The target was a DUF3846 domain-containing protein from Ammoniphilus, possibly just one domain of it: MIKIMLKLPGQEQADPREVKSVQDLEKLMEGEFELTEDDQLPGIYILVNEEARGVKAHNFTIQSEGAHDWVYGPSVMLAMQDDQATSLTEQQIEQIHAYFASARMYK

The starting binder was a 115-residue nanobody: QVQLQESGGGLVQPGGSLRLSCAASGSTGRIYQAGWYRQPPGKQREWVATISRSGRTKYADSVKGRFAISRDNAKNTVYLQMNDLKPEDTAVYYCNAFAGFSISWGQGTQVTVSS

Predicted structure:
Amino acid sequence: MIKIMLKLPGQEQADPREVKSVQDLEKLMEGEFELTEDDQLPGIYILVNEEARGVKAHNFTIQSEGAHDWVYGPSVMLAMQDDQATSLTEQQIEQIHAYFASARMYK
Amino acid sequence: QVQLQESGGGLVQPGGSLRLSCAASGSTGRIYQAGWYRQPPGKQREWVATISRSGRTKYADSVKGRFAISRDNAKNTVYLQMNDLKPEDTAVYYCNAFAGFSISWGQGTQVTVSS
């Protein structure tokens, strides 16, 4: 079991969940996902469902160098260390909380 | 743990073609998302192409229209078809894949485009 954060459309903050398989991730994501990153969240991958674009509700905006992109539908934040998925640390959870406090202002 | 092995690199003339393969082995999750990257001499590794589990593809602008990524899920293998090769395509080509809660990288295969 590894601890991840799930951000749902319309919610201000992400909530903790535990997963043990890619299949658990697909259930939470409501489909196929791709891994992306945001410079503000080092060591954390943001899972996105590209088939949700224009079909499911807007969730939040990813911010990276010189580019913004919109995330639709449920999104999981997953920690990676040395290319292995790991449980989010308390510090990483705090970073995710701060991230969404800021992202909410830009809805 | 998935291990990735690239093959198909070599020396080719400008305008030529090569097909790279990236085969996954070991204790196996299915390859979820896979990609190709390259490192030109003296430069940083750069993204080339990505293929999703369902086969959706994306390409760097520098290779769009010349390169095609594909996959064969039965063989757990990802391919990069490289056409109309240019000297600027000279690099070590790496594949990666997300599988079984990890990202795996191959060791790379050299592609040299020279007359």
């Amino acid at each position: 079991m590894i601890k991840i954060m799930l951000k749902l459309p319309g919610q201000e903050q992400a909530d903790p969940r535990e997963v043990k398989s890619v299949q658990d991730l697909e259930k939470l994501m409501e489909g196929e996902f791709e891994l992306t990153e945001d410079d503000q969240l080092p060591g954390i991958y943001i899972l996105v469902n590209e088939e949700a674009r224009g079909v499911k509700a807007h969730n939040f905006t990813i911010q990276s160098e010189g580019a913004h992109d919109w995330v639709y539908g449920p999104s999981v934040m997953l920690a990676m260390q040395d290319d292995q998925a790991t449980s989010l640390t308390e510090q990483q959870i705090e970073q995710i909380h701060a991230y969404f406090a800021s992202a909410r202002m830009y809805k | 743990q998935v291990q990735l092995q690239e093959s198909g690199g070599g020396l080719v003339q400008p305008g030529g073609s090569l097909r790279l393969s990236c085969a996954a082995s070991g204790s196996t999750g299915r390859i979820y998302q896979a990609g190709w990257y390259r490192q030109p001499p003296g430069k940083q590794r750069e993204w080339v192409a990505t293929i999703s589990r369902s086969g959706r593809t994306k390409y760097a602008d520098s290779v769009k229209g010349r390169f095609a990524i594909s996959r064969d899920n039965a063989k757990n293998t990802v391919y990069l078809q490289m056409n109309d090769l240019k000297p600027e395509d000279t690099a070590v080509y790496y594949c990666n894949a997300f599988a079984g809660f990890s990202i795996s990288w191959g060791q790379g295969t050299q592609v040299t485009v020279s007359s």

The site had an acidic side, where the target's Glu26, Glu32, Glu34 and Glu50 met the nanobody's CDR1 and CDR2. CDR3 covered a greasier stretch, including Ile2, Val22, Leu25, Phe33, Leu35 and Met80, and made backbone hydrogen bonds to the target's Asp83 and Ala85. Residues are numbered sequentially along each chain, without an antibody scheme. Nothing was tested at the bench, so all structures and effects on binding are computed predictions.

The first candidate put aspartate in place of the binder's Ser52, in CDR2, and leucine in place of Gly100, in CDR3, and was predicted to bind far worse than the start. Ser52 had hydrogen-bonded to the target's Glu32, while Gly100 had only grazed Val22. The variant could not be placed reliably, so its contacts are unknown. A carboxylate among glutamates and a bulky group replacing glycine were both plausible liabilities.

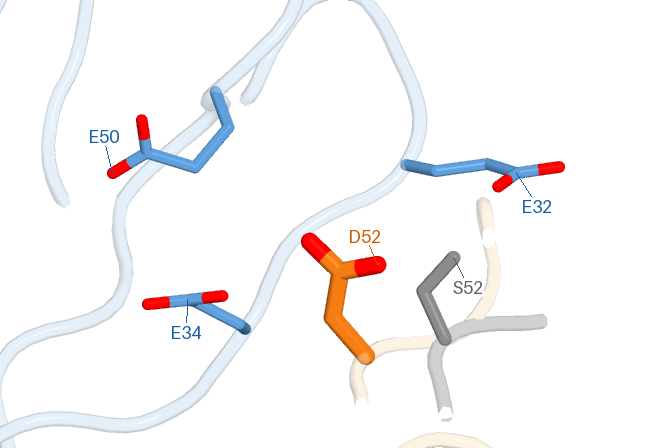
Aspartate in place of Ser52 near the target's Glu32, Glu34 and Glu50, with the old side chain gray, the new one orange and target residues blue. Each close-up shows one of several predicted models, with close polar atoms joined by dashes; the text follows the consensus of the predictions, so the two can differ.

Methionine in place of Phe98 and leucine in place of Ile103, both in CDR3, were predicted to be highly deleterious. Met98 still lay against the target's Phe33 and Leu35. Leu103 kept the backbone hydrogen bond to Asp83 but no longer packed against that residue. Such modest contact changes hardly explained so large a drop.

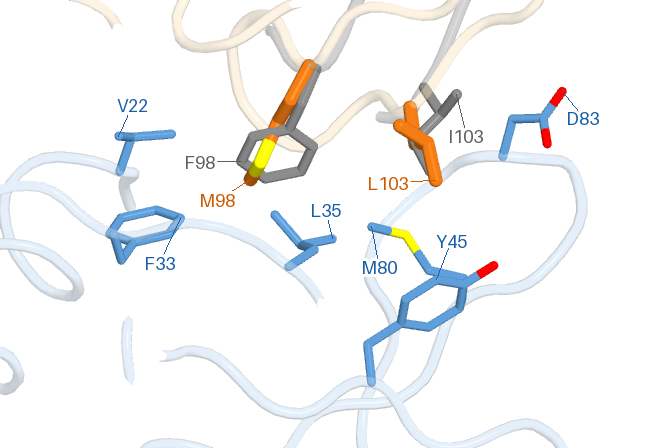
Methionine in place of Phe98 and leucine in place of Ile103, with the target's Phe33, Leu35, Tyr45, Met80 and Asp83.

With asparagine in place of Arg53 in CDR2 and lysine in place of Ile103, the nanobody was predicted to bind worse. Arg53 had formed a salt bridge with the target's Glu26 and a backbone hydrogen bond to Glu32, whereas asparagine merely rested on Glu32. Lys103 lost isoleucine's packing against Met80 and Asp83. The pair thus removed a charge from the acidic side and added one to a largely apolar patch, and either could have hurt.

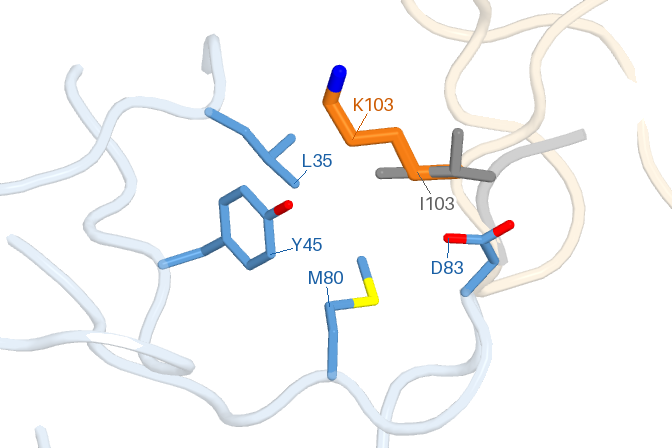
Lysine in place of Ile103, with the target's Leu35, Tyr45, Met80 and Asp83.

Leucine in place of Ser52, together with valine in place of Ile103, was predicted to be damaging. Leu52 leaned on the target's Glu32 and Glu34 but could not replace serine's hydrogen bond. Valine, a carbon shorter than isoleucine, held on to Asp83 but no longer reached Tyr45 or Met80.

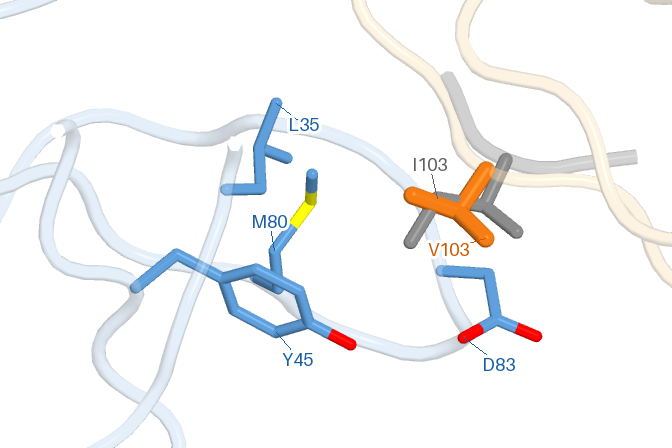
Valine in place of Ile103, with the target's Leu35, Tyr45, Met80 and Asp83.

In CDR1, arginine in place of Tyr32 and asparagine in place of Gln33 were predicted to be beneficial. Tyrosine had hydrogen-bonded to the target's Glu26 and packed on Val22 and Glu32. Arginine gave up Val22 but formed salt bridges with both glutamates, keeping the hydrogen bond to Phe33's backbone. Asn33 preserved the bond to Leu35's backbone and shifted its packing from Glu34 to Leu35. CDR2 adjusted too, with Ser52 and Ser54 bonding to Glu34 and Arg53 moving its salt bridge from Glu26 to Glu32. Better charge complementarity seemed a likely explanation, although neither substitution was tried alone. Both were carried forward in the new running best.

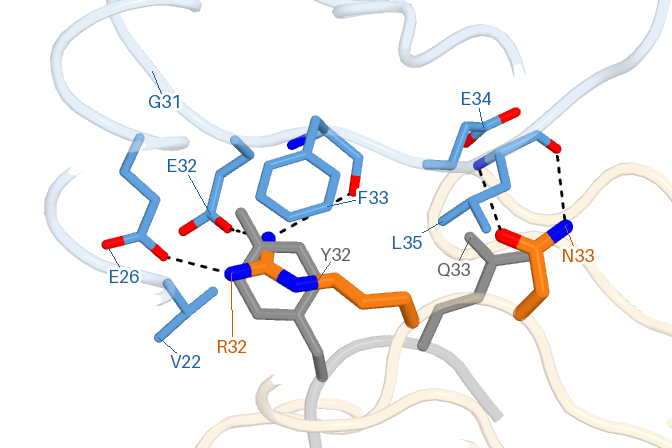
Arginine in place of Tyr32 and asparagine in place of Gln33, with the target's Val22, Glu26, Glu32, Phe33, Glu34 and Leu35.

The next candidate had methionine in place of Phe101 and glycine in place of Ser102, in CDR3, and was predicted to bind better. Like the ring before it, Met101 lay against the target's Ile2, Ser21 and Leu25, with its backbone bonded to Ala85. It gained Val22 while giving up packing on Lys20 and Ala85. Gly102 lost serine's contact with Gln84, and the binder's Phe98 picked up packing on Phe33. A flexible side chain and a freer backbone may have let the loop settle more comfortably. This became the running best, with both substitutions retained.

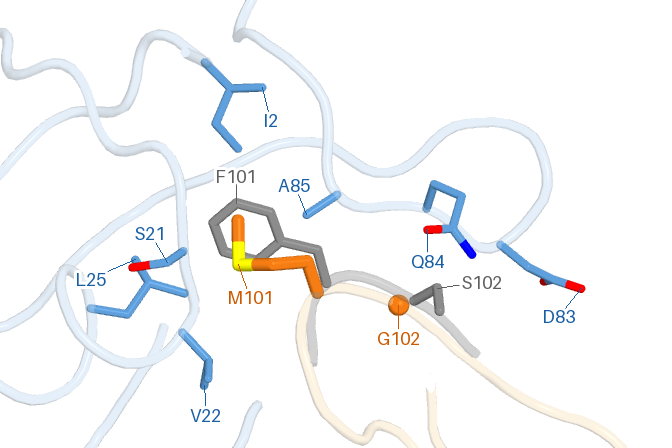
Methionine in place of Phe101 and glycine in place of Ser102, with the target's Ile2, Ser21, Val22, Leu25, Gln84 and Ala85.

Alanine in place of Ser52 and asparagine in place of Ser54, both in CDR2, were predicted to be deleterious. Both serines had hydrogen-bonded to the target's Glu34. Alanine scarcely reached it, and Asn54 bonded to Glu51 instead, apparently a poor exchange. Farther off, the binder's Lys58 lost a salt bridge with Glu65, and framework Trp105 lost a hydrogen bond to Asp83.

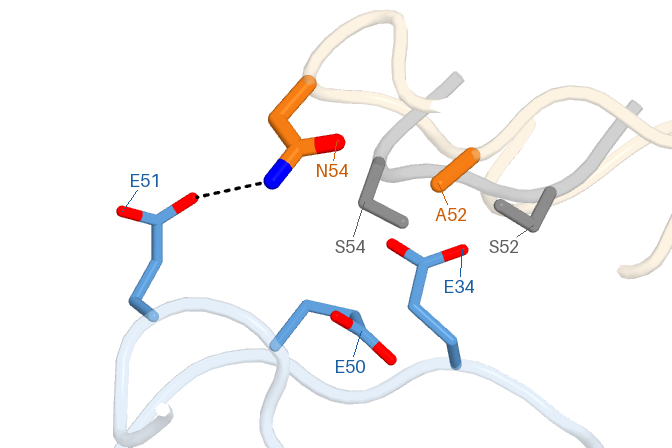
Alanine in place of Ser52 and asparagine in place of Ser54, with the target's Glu34, Glu50 and Glu51.

A candidate with leucine in place of both Gly102 and Ile103 was predicted to bind worse than the running best. Leu102 added packing against the target's Gln84, but Leu103 lost Met80, and the binder's Phe98 came away from Phe33. Leucine branches farther from the backbone than isoleucine, which may have suited this surface less well.

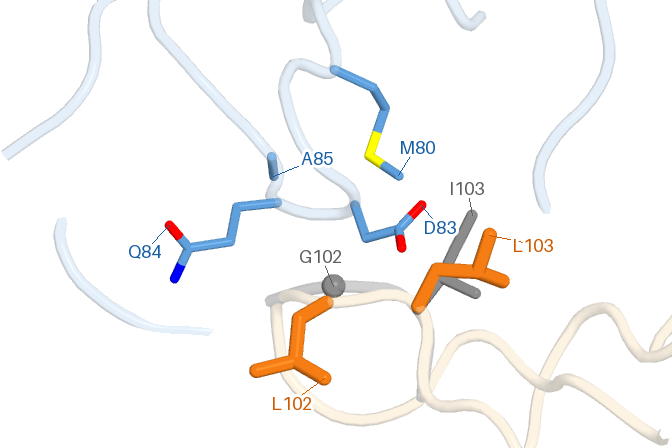
Leucine in place of Gly102 and Ile103, with the target's Met80, Asp83, Gln84 and Ala85.

Putting lysine in place of Arg30 in CDR1 and asparagine in place of Ser54 was predicted to be damaging. Arg30 had formed a salt bridge with the target's Glu32, but the shorter lysine, despite its charge, found no stable partner. Asn54 again lost the hydrogen bonds to Glu34 and only brushed Glu50, and the neighbouring Ser52 let go of Glu34 too.

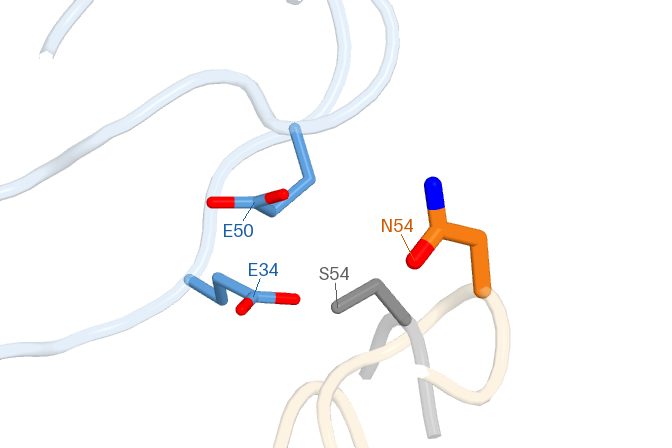
Asparagine in place of Ser54, with the target's Glu34 and Glu50.

Histidine in place of Arg32, with phenylalanine in place of Met101, was predicted to bind much worse. Histidine kept the contacts with the target's Phe33 but, being shorter and mostly uncharged, made no salt bridge to Glu26 or Glu32. The restored Phe101 added packing on Val19, Lys20 and Ala85, so broader contact there did not rescue the pair.

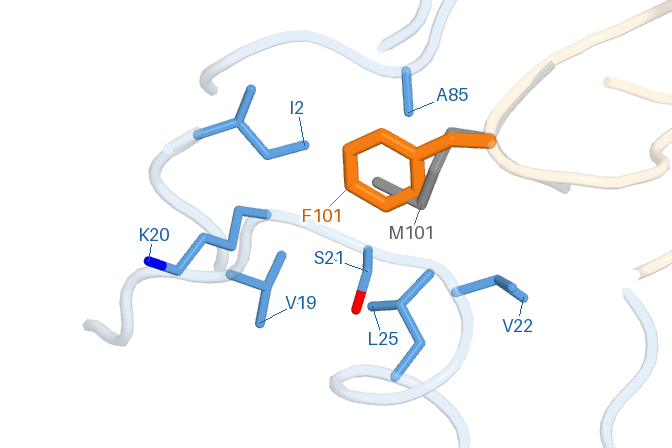
Phenylalanine in place of Met101, with the target's Ile2, Val19, Lys20, Ser21, Val22, Leu25 and Ala85.

Lysine in place of Asn33 and leucine in place of Met101 were predicted to be strongly deleterious. Lys33 kept the hydrogen bond to the target's Leu35 and added a backbone bond to Glu34, but formed no salt bridge and lost the packing on Leu35. The binder's Ser52 and Ser54 both lost their bonds to Glu34, suggesting that the long side chain disturbed CDR2. Leu101 retained methionine's contacts except for Ile2.

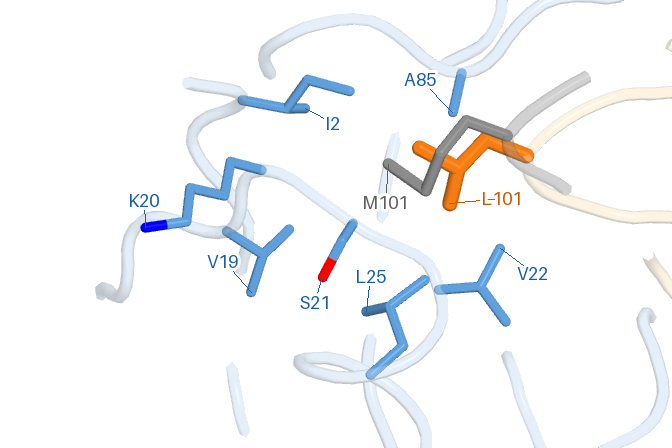
Leucine in place of Met101, with the target's Ile2, Ser21, Val22, Leu25 and Ala85.

The nanobody carrying glutamine in place of Phe98 and leucine in place of Gly100 was predicted to bind far worse, and no dependable binding mode emerged. Phe98 had rested on the target's Phe33, Leu35 and Met80, an unpromising setting for an amide. Both candidates with Leu100 had now lacked a reliable pose, hinting at little room beside Val22, though each carried another suspect substitution.

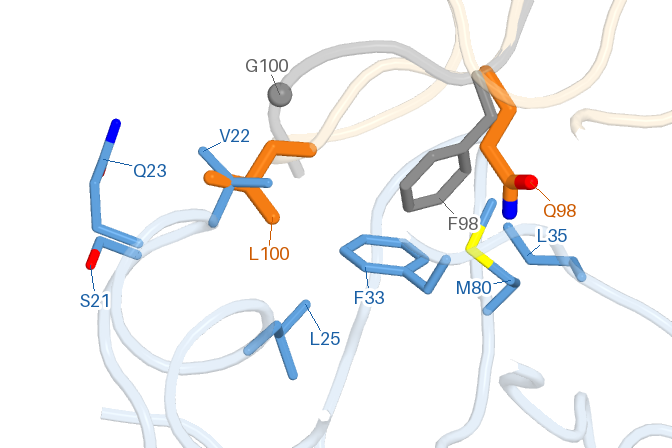
Glutamine in place of Phe98 and leucine in place of Gly100, laid onto the earlier design's pose, with the target's Val22, Phe33, Leu35 and Met80.

Serine in place of Gly100 and leucine in place of Met101 were predicted to be neutral, and the running best stood. Serine, like glycine, just skimmed the target's Val22. Leu101 lost Ile2 but added packing on Lys20 and Ala85, keeping the backbone bond. Its tolerance here suggested that Lys33 had been the main problem in the earlier pairing.

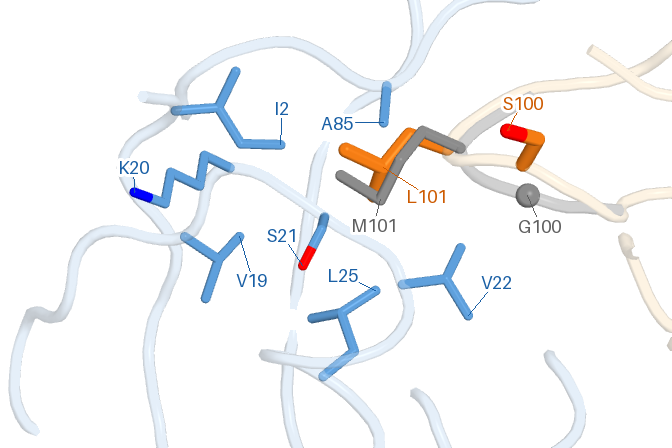
Serine in place of Gly100 and leucine in place of Met101, with the target's Ile2, Lys20, Ser21, Val22, Leu25 and Ala85.

Tryptophan in place of Arg53, combined with isoleucine in place of Phe98, was predicted to be severely damaging. Trp53 still lay on the target's Glu32 and kept a backbone bond to Glu34, but the salt bridge was gone. Ile98 reached Leu35 while missing Phe33 and Met80, so hydrophobicity alone seemed unable to stand in for the ring.

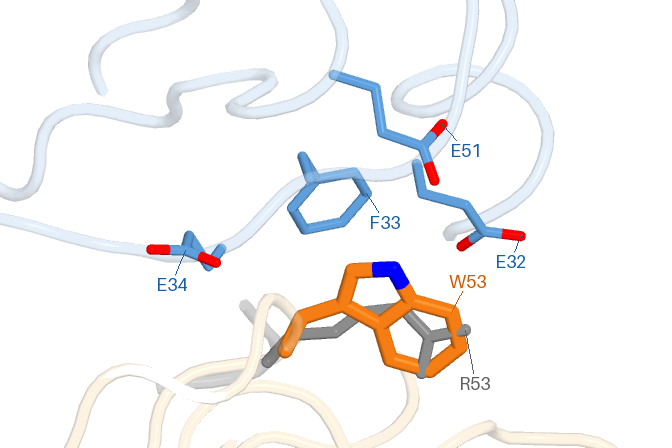
Tryptophan in place of Arg53, with the target's Glu32, Phe33, Glu34 and Glu51.

Another candidate, with asparagine in place of Ser54 and tyrosine in place of Phe98, was predicted to bind much worse. Asn54 once more failed to bond to the target's Glu34, as did Ser52, and the binder's Arg32 lost its salt bridge with Glu32. Tyr98 kept Leu35 but exchanged Phe33 and Met80 for Tyr45, perhaps shifting to accommodate its hydroxyl.

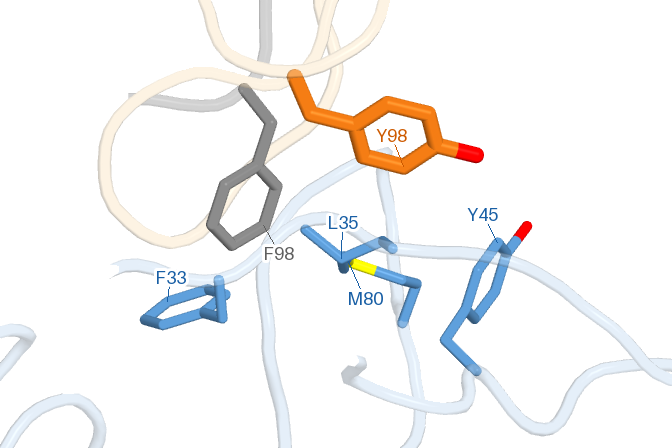
Tyrosine in place of Phe98, with the target's Phe33, Leu35, Tyr45 and Met80.

Glycine in place of Arg32 and alanine in place of Ser52 were predicted to be highly deleterious. Glycine made no lasting contact, forfeiting the salt bridges to the target's Glu26 and Glu32 and the hold on Phe33. Ala52 touched Glu34 without hydrogen bonding. Both candidates that removed Arg32 fell steeply, consistent with an anchoring role.

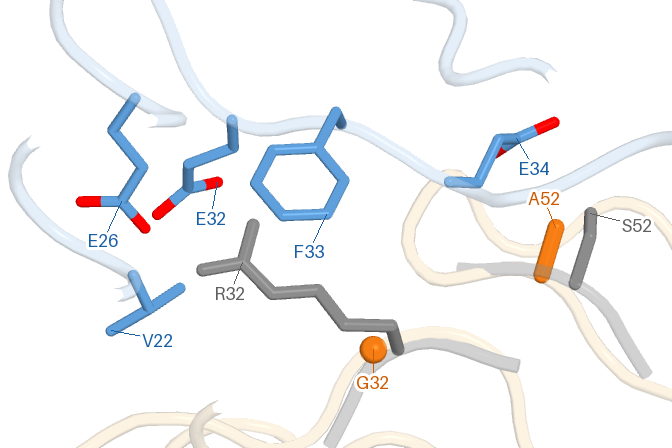
Glycine in place of Arg32 and alanine in place of Ser52, with the target's Val22, Glu26, Glu32, Phe33 and Glu34.

The overall best carried Arg32, Asn33, Met101 and Gly102, had a confidently modelled interface, and was predicted to bind far better than the start: QVQLQESGGGLVQPGGSLRLSCAASGSTGRIRNAGWYRQPPGKQREWVATISRSGRTKYADSVKGRFAISRDNAKNTVYLQMNDLKPEDTAVYYCNAFAGMGISWGQGTQVTVSS

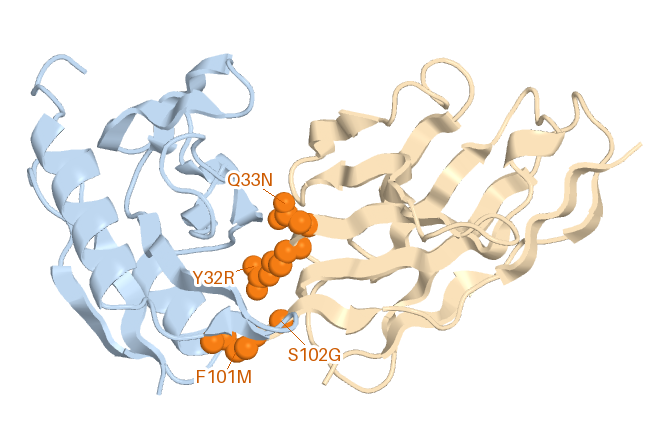
The whole final complex, with the target pale blue, the binder pale orange and the side chains that differ from the start as orange spheres.

Because substitutions came in pairs, individual preferences remained inferences. On the acidic side, the predictions favored arginine at binder position 32, bridging the target's Glu26 and Glu32, supported by Arg30 and Arg53. They favored a compact Asn33 against Leu35, and serines at 52 and 54 to bond with Glu34. Arg56 and Lys58, never varied, supplied further salt bridges.

In CDR3, the predictions favored phenylalanine at 98 against the target's Phe33, Leu35 and Met80, and glycine or serine at 100. Methionine, or leucine, suited position 101 beside Val22 and Leu25, followed by glycine at 102 and isoleucine at 103, with backbone bonds to Ala85 and Asp83 intact. They argued against removing the arginines or serine hydroxyls, putting lysine at 33 or bulk at 100, and making even conservative substitutions at 98 or 103.